Researcher: The target is archaeal translation initiation factor 1A, and the site is a patch of beta strands with neighbouring loops.

Target sequence: MKRKQQHKPIKHNASAEQPQFLRLPKSNEVLGIVIQRLANKHFYVKCSDGKVRLCRMPGSFKFKKMWVRENSIVIVEIPPIQGNIKGEIVYSYNDVGKSKLEERKLLDFVNLL

Starting minibinder, 85 residues: SKEEEEIRELEEEMEELLREIKEKGIFSKEEQEEILRRKESLMERVEEIVKDREERAKIFMQLLDIMDEFDEVILKQREKKKENQ

Predicted structure:
Amino acid sequence: MKRKQQHKPIKHNASAEQPQFLRLPKSNEVLGIVIQRLANKHFYVKCSDGKVRLCRMPGSFKFKKMWVRENSIVIVEIPPIQGNIKGEIVYSYNDVGKSKLEERKLLDFVNLL
Amino acid sequence: SKEEEEIRELEEEMEELLREIKEKGIFSKEEQEEILRRKESLMERVEEIVKDREERAKIFMQLLDIMDEFDEVILKQREKKKENQ
């Protein structure tokens, strides 16, 4: 058998399935932790800006594979109307993402009860 | 009990807020800010007072209904202003 150069198939979508960069909140977004599931895809969320918001999850078509439950760490988009009390869940972190947020000390708000 | 009385007071304030929103129909910017402060205060008090998860969820869903009513009023008000240009 002849020895040859590297011929391993590289999984081209490895970085697409696992974000290479940690998704962080934009200027109109905050971090949050889901405290309680309400009805009809609504959630009671404590946010990193010190506010508690009643948040909804948009239709599943827009947010494929997003899993949100109690204790999920999420990104909440703040609406232009009533943004102090309402929000929209636009991202949910997996365990790797949560660990990275914790390393950056971005989850300290979770312990404020 | 004290908790039951405080919950009753919360519910009365929420009912008054909803009535005010429906009856007034048009809000100045200052009045809009006051409504938002009252809603924020209500959310904080529900979190402090209502410890039962099921009861808290019911009250939060009621508050969402009030917030949706206010959104509709404000959106209609904004559409009226654009049509008058």

Modeller: The binder meets that site with helices 2 and 3. All structures and binding effects here are computed, not measured.

Researcher: In binder helix 3, Arg56 hydrogen-bonds to target Gln36, Asp71 bonds to target Gln82 and Lys86, and Arg78 grazes target Ile81. Hypothetically, would R56H, D71S and R78Q make binding worse or better?

Modeller: Much worse, by prediction. No reliable binding arrangement emerges. Losing polar links at both ends of the helix may explain it, but no single substitution can be blamed.

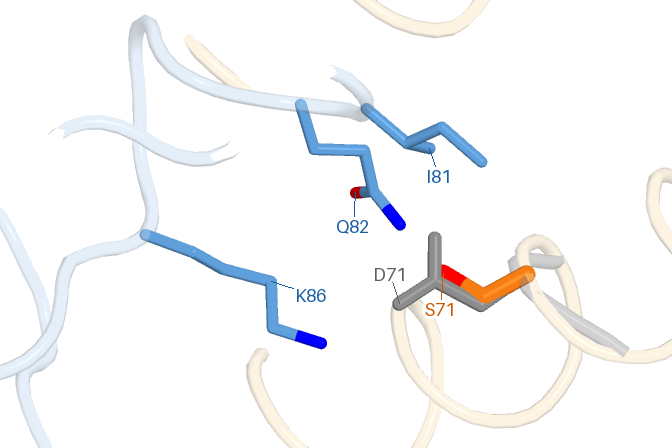
D71S overlaid on the earlier pose, with the old side chain gray, the new one orange, and target Ile81, Gln82 and Lys86 blue. In every panel, a dashed line is a polar contact in that particular model; the description keeps to bonds found in a majority of the models.

Researcher: Binder Glu54 brushes target Gln36, the partner of binder Arg56, while binder Leu64 rests against target His42 and Leu54. Do E54Y, R56S and L64N raise, lower or preserve binding?

Modeller: They lower predicted binding sharply, leaving the binder's placement uncertain. Serine may be too short to reach target Gln36, and asparagine puts a polar amide where a hydrocarbon fits.

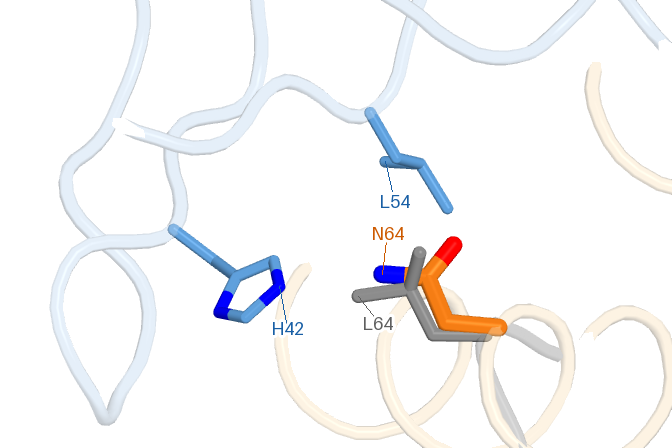
L64N overlaid on the earlier pose, beside target His42 and Leu54.

Researcher: Binder Phe60, in helix 3, sits against target Leu38, Tyr44 and Leu54. Does F60V give better affinity than the starting design has?

Modeller: No, far poorer predicted affinity. There is no dependable pose. Valine is hydrophobic, but probably too short to span this patch on the strands.

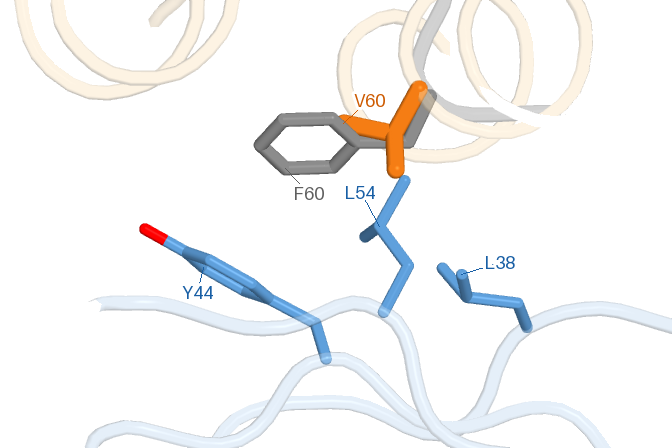
F60V overlaid on the earlier pose, beside target Leu38, Tyr44 and Leu54.

Researcher: Should I prioritize F60Y, facing the same patch, when choosing binders to make?

Modeller: No, deprioritize it; computed binding falls steeply. The complex cannot be modelled with confidence. Tyrosine adds only a hydroxyl, which may be costly to bury among mostly nonpolar neighbours.

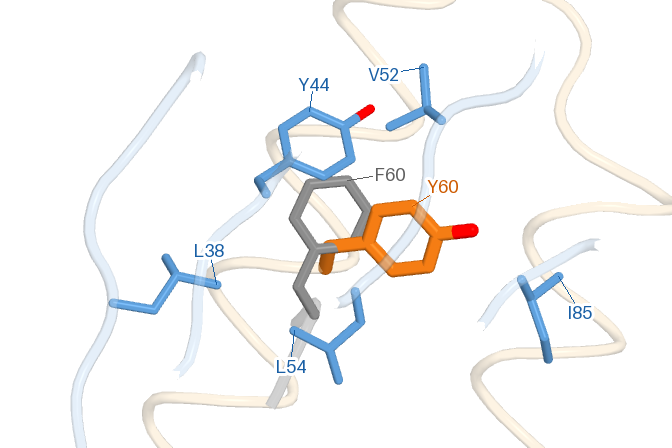
F60Y with target Leu38, Tyr44, Val52, Leu54 and Ile85.

Researcher: Binder Phe60 and Leu64 both touch target Leu54. Do F60M and L64G together reduce affinity?

Modeller: Yes, they greatly reduce predicted affinity, and no trustworthy pose remains. Glycine removes a packing side chain and tends to loosen helices, so methionine cannot be judged separately.

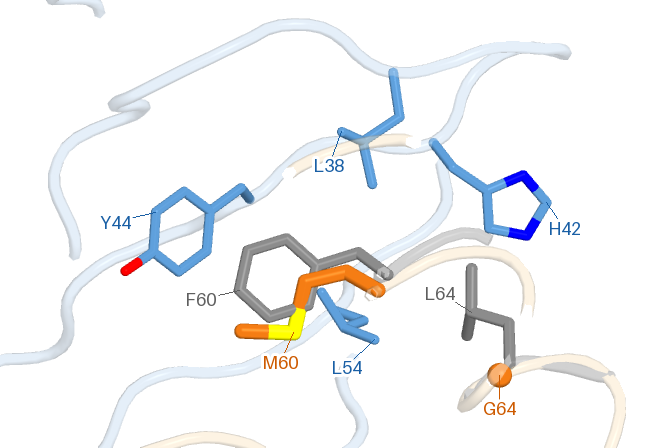
F60M and L64G overlaid on the earlier pose, beside target Leu38, His42, Tyr44 and Leu54.

Researcher: Binder Leu64 touches target His42 and Leu54, and binder Arg78 just reaches target Ile81. Would L64V with R78D make binding worse or better?

Modeller: Much better, by prediction, making this the best design so far. Binder Val64 keeps both partners, while Asp78 has no lasting contact. A smaller hydrophobic residue may seat the helix better, or the charge reversal may matter; the contacts do not settle it.

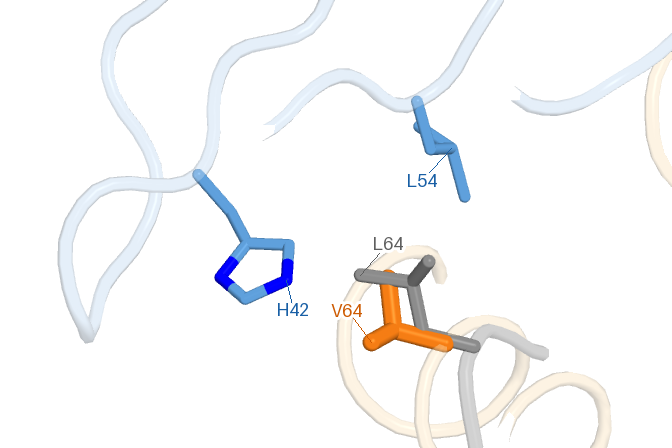
L64V with target His42 and Leu54.

Researcher: Building on that variant, does E47M raise, lower or preserve binding? Binder Glu47, in helix 2, leans on target Tyr44 and hydrogen-bonds to it.

Modeller: It raises modelled binding and is carried forward. Binder Met47 lies against the tyrosine without the hydrogen bond, suggesting that nonpolar cover suits this ring better than a carboxylate does. Elsewhere, binder Ile74 gains contact with target Ile81, and binder Glu40 loses a hydrogen bond to target Asn84.

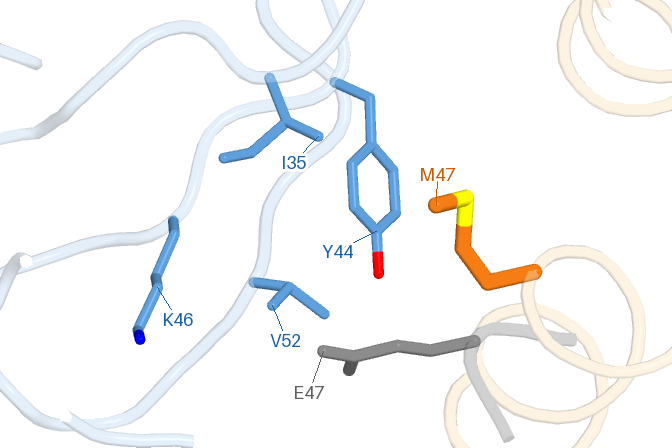
E47M with target Ile35, Tyr44, Lys46 and Val52.

Researcher: Binder Leu36, in helix 2, now touches target Asn84 and Ile85. Binder Met67 meets target Leu54, Gln82, Ile85 and Lys86, while binder Asp78 has no regular partner. Do L36E, M67I and D78M give better affinity than the best design so far?

Modeller: Yes, better predicted affinity, and all three are kept. Binder Glu36 lies along the target loop, hydrogen-bonding to Asn84 and the backbone of Gln82 and Gly83. Binder Ile67 keeps the loop contacts but leaves target Leu54, binder Met78 grazes target Ile81, and binder Asp68 loses its salt bridge to target Lys86. The new hydrogen bonds plausibly help, though their contribution is not isolated.

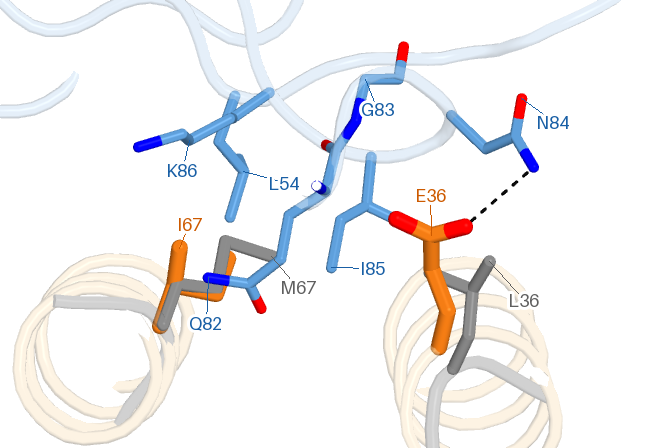
M67I and L36E with target Leu54 and the stretch from Gln82 to Lys86.

Researcher: Binder Asp71 hydrogen-bonds to target Gln82 and forms a salt bridge with target Lys86. Should I prioritize D71E?

Modeller: No particular reason to; expected binding is about unchanged, so aspartate stays. The longer glutamate keeps the salt bridge but drops the hydrogen bond, and binder Ile74 loses contact with target Ile81. The charge pair may be what matters most here.

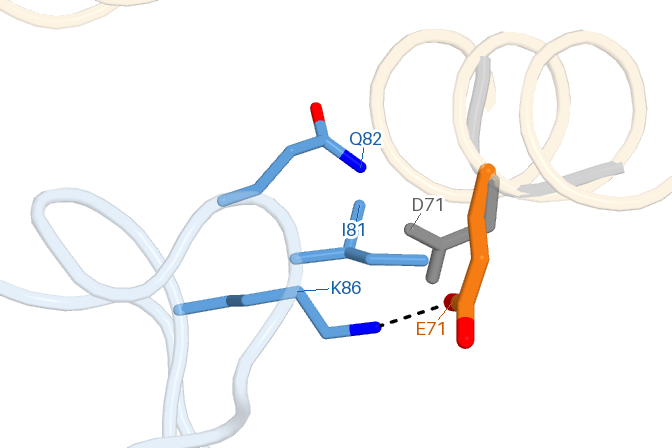
D71E with target Ile81, Gln82 and Lys86.

Researcher: Binder Met43, in helix 2, nestles among target Val52, Arg53, Leu54 and Ile85, and binder Phe70 covers target Gln82. Do M43K and F70S reduce affinity?

Modeller: Yes, they reduce computed affinity. Binder Lys43 instead touches target Tyr44 and hydrogen-bonds to the backbone of target Val52. Target Gln82 hardly meets binder Ser70 and loses packing from binder Glu36, though it gains some from Ile74. Lost hydrophobic packing at either substituted position could be responsible.

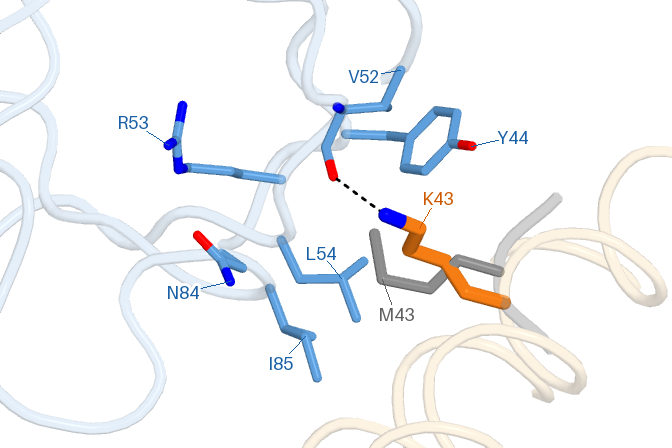
M43K with target Tyr44, Val52, Arg53, Leu54 and Ile85.

Researcher: Would F60L make binding worse or better, given binder Phe60's contacts with target Leu38, Tyr44 and Leu54?

Modeller: Neither, by prediction, so phenylalanine stays. Leucine reaches all three, and binder Met43 gains contact with target Tyr44. A nonpolar side chain with enough reach seems sufficient, although the valine and tyrosine results come from an earlier design.

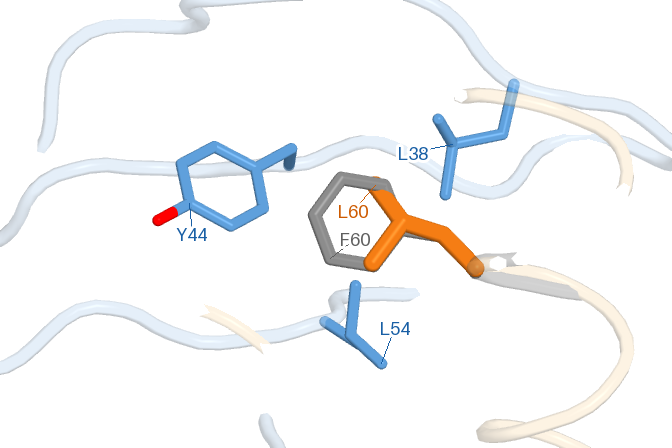
F60L with target Leu38, Tyr44 and Leu54.

Researcher: Binder Arg53, in helix 3, has packing and a backbone hydrogen bond with target Gln36, plus a salt bridge to target Glu70. Binder Phe70 touches target Gln82. Do R53K and F70H raise, lower or preserve binding?

Modeller: They roughly preserve predicted binding and are not adopted. All those contacts persist, presumably because lysine keeps the positive charge and histidine still offers a flat ring.

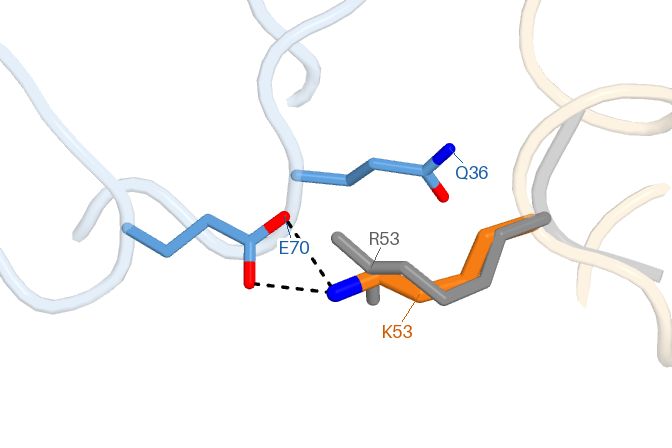
R53K with target Gln36 and Glu70.

Researcher: Binder Met61, in helix 3, lies across target Leu38, Ala39 and His42. Does M61N give better affinity than the best design so far?

Modeller: No, poorer modelled affinity. Asparagine touches target Ala39 and hydrogen-bonds to its backbone, but loses the other two partners. The new bond apparently does not repay the lost packing.

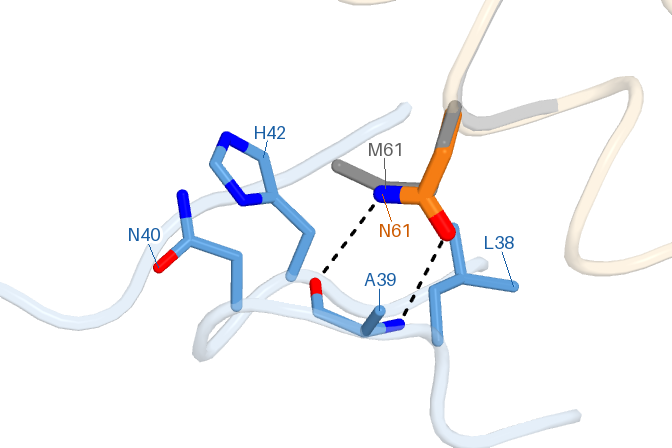
M61N with target Leu38, Ala39, Asn40 and His42.

Researcher: Binder Glu44, in helix 2, has no consistent target contact. Should I prioritize E44D?

Modeller: There is no particular reason to; predicted binding is about the same, and glutamate stays. Aspartate only skims target Val52, as might be expected at the rim of the interface.

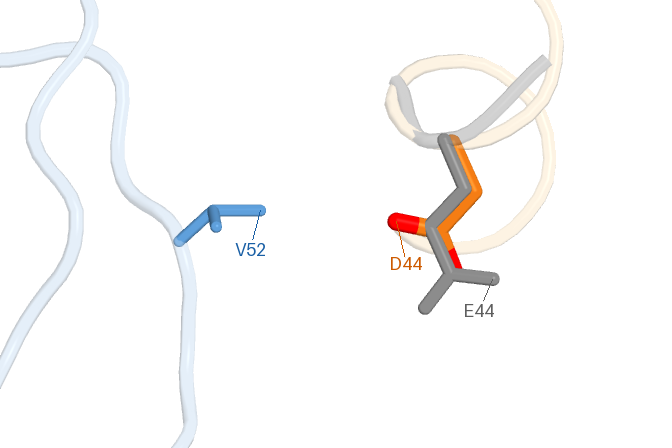
E44D with target Val52.

Researcher: Binder Arg53 and Arg56 both engage target Gln36, and the former also pairs with target Glu70. Do R53N and R56N reduce affinity?

Modeller: Yes, expected affinity drops heavily, with no credible placement for the binder. Short, neutral asparagines probably cannot replace the arginines' reach and charge.

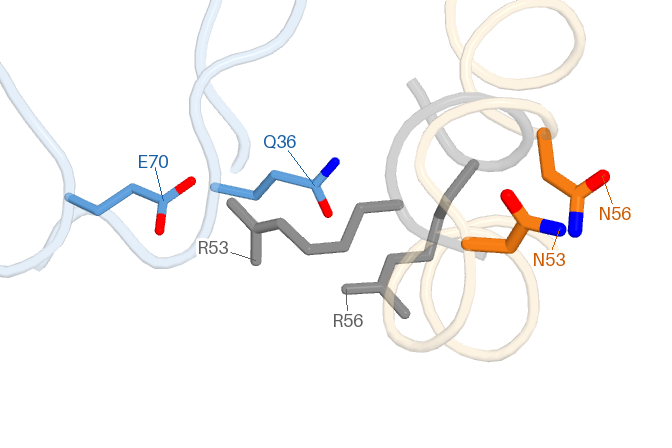
R53N and R56N overlaid on the earlier pose, beside target Gln36 and Glu70.

Researcher: Binder Arg45 has no stable target contact, while binder Arg53 and Asp71 pair with target Glu70 and Lys86, respectively. Would R45M, R53K and D71E make binding worse or better?

Modeller: Neither, as computed, so the best design so far stands. Binder Met45 still lacks a partner, and both salt bridges survive, though the hydrogen bond from position 71 to target Gln82 goes. Conserving the charges again appears sufficient.

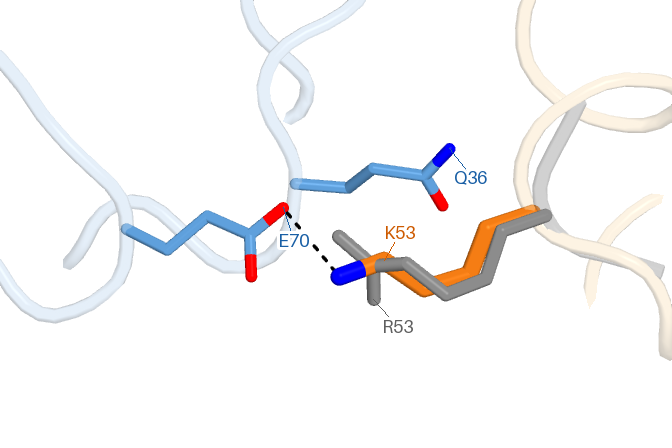
R53K beside target Gln36 and Glu70.

Researcher: Binder Glu40, Leu63 and Ile74 touch target Ile85, Leu54 and Ile81, respectively. Do E40K, L63E and I74A raise, lower or preserve binding?

Modeller: They lower predicted binding greatly, and the pose is too uncertain to read. Possible causes are the charge reversal near the loop, a carboxylate against target Leu54, and alanine's short reach.

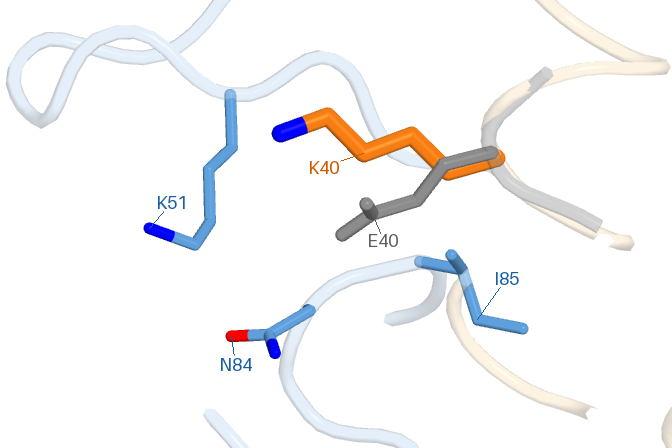
E40K overlaid on the earlier pose, beside target Lys51, Asn84 and Ile85.

Researcher: Binder Glu40 meets target Ile85, binder Arg53 holds target Gln36 and Glu70, and binder Phe60 spans the hydrophobic patch. Do E40F, R53I and F60L give better affinity than the best design so far?

Modeller: No, far poorer computed affinity. Binder Phe40 still meets target Ile85, but binder Ile53 retains only the backbone hydrogen bond, and Leu60 no longer reaches target Leu54. Since F60L alone is tolerated, the lost salt bridge is a reasonable suspect, though E40F or the combination could contribute.

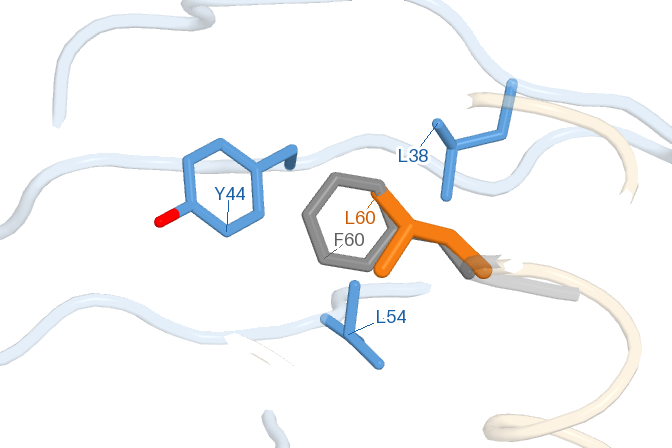
F60L beside target Leu38, Tyr44 and Leu54.

Researcher: Around the target loop, binder Glu40 touches target Ile85, binder Asp71 engages target Gln82 and Lys86, and binder Ile74 meets target Ile81. Should I prioritize E40D, D71N and I74F?

Modeller: No, deprioritize them; predicted binding falls a long way, and no convincing complex emerges. Asparagine cannot form the salt bridge and phenylalanine may crowd the loop, but the three effects cannot be separated.

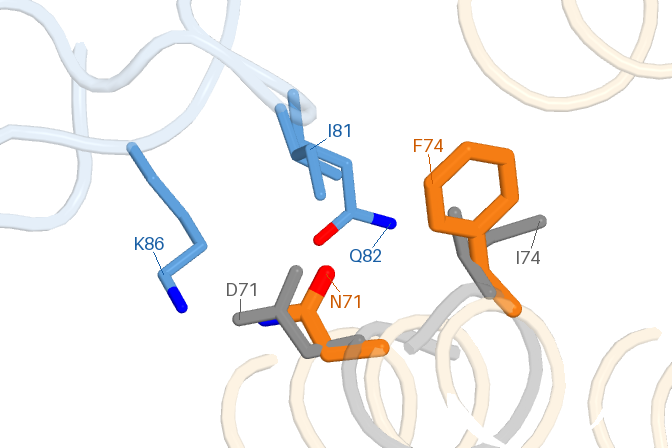
D71N and I74F with target Ile81, Gln82 and Lys86.

Researcher: Which design comes out best overall?

Modeller: The one carrying L36E, E47M, L64V, M67I and R78M relative to the start, with far better predicted binding than the starting design.

Final sequence: SKEEEEIRELEEEMEELLREIKEKGIFSKEEQEEIERRKESLMERVMEIVKDREERAKIFMQLVDIIDEFDEVILKQMEKKKENQ

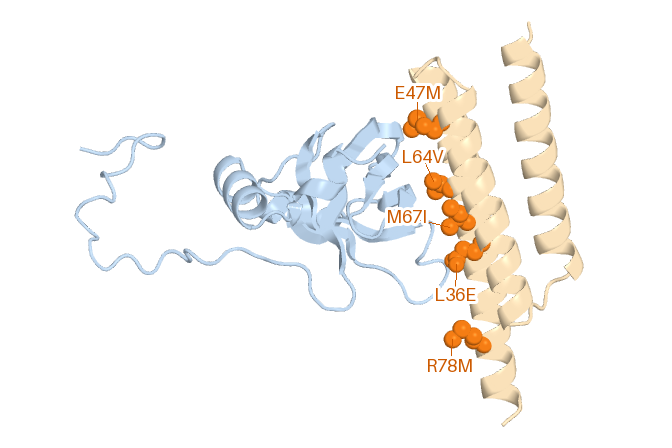
The final complex, with the target pale blue, the binder pale orange and side chains that differ from the start as orange spheres.

Researcher: What does this target want from a binder?

Modeller: The predictions favor a hydrophobic centre over target Leu38, His42, Tyr44 and Leu54. The binder supplies it with methionines at 43, 47 and 61, phenylalanine or leucine at 60, Leu63 and a compact Val64.

They also favor polar anchors on either side. At one end, arginine or lysine at binder position 53 pairs with target Glu70, and binder Arg56 bonds to target Gln36. At the other, aspartate or glutamate at binder position 71 pairs with target Lys86, while binder Glu36 hydrogen-bonds to the adjoining loop and binder Ile67, Phe70 and Ile74 lie against it.

They disfavor valine or tyrosine at binder position 60 and asparagine at 61. On evidence from combined substitutions only, they also argue against neutralizing the anchors or putting charged residues or glycine into the hydrophobic centre.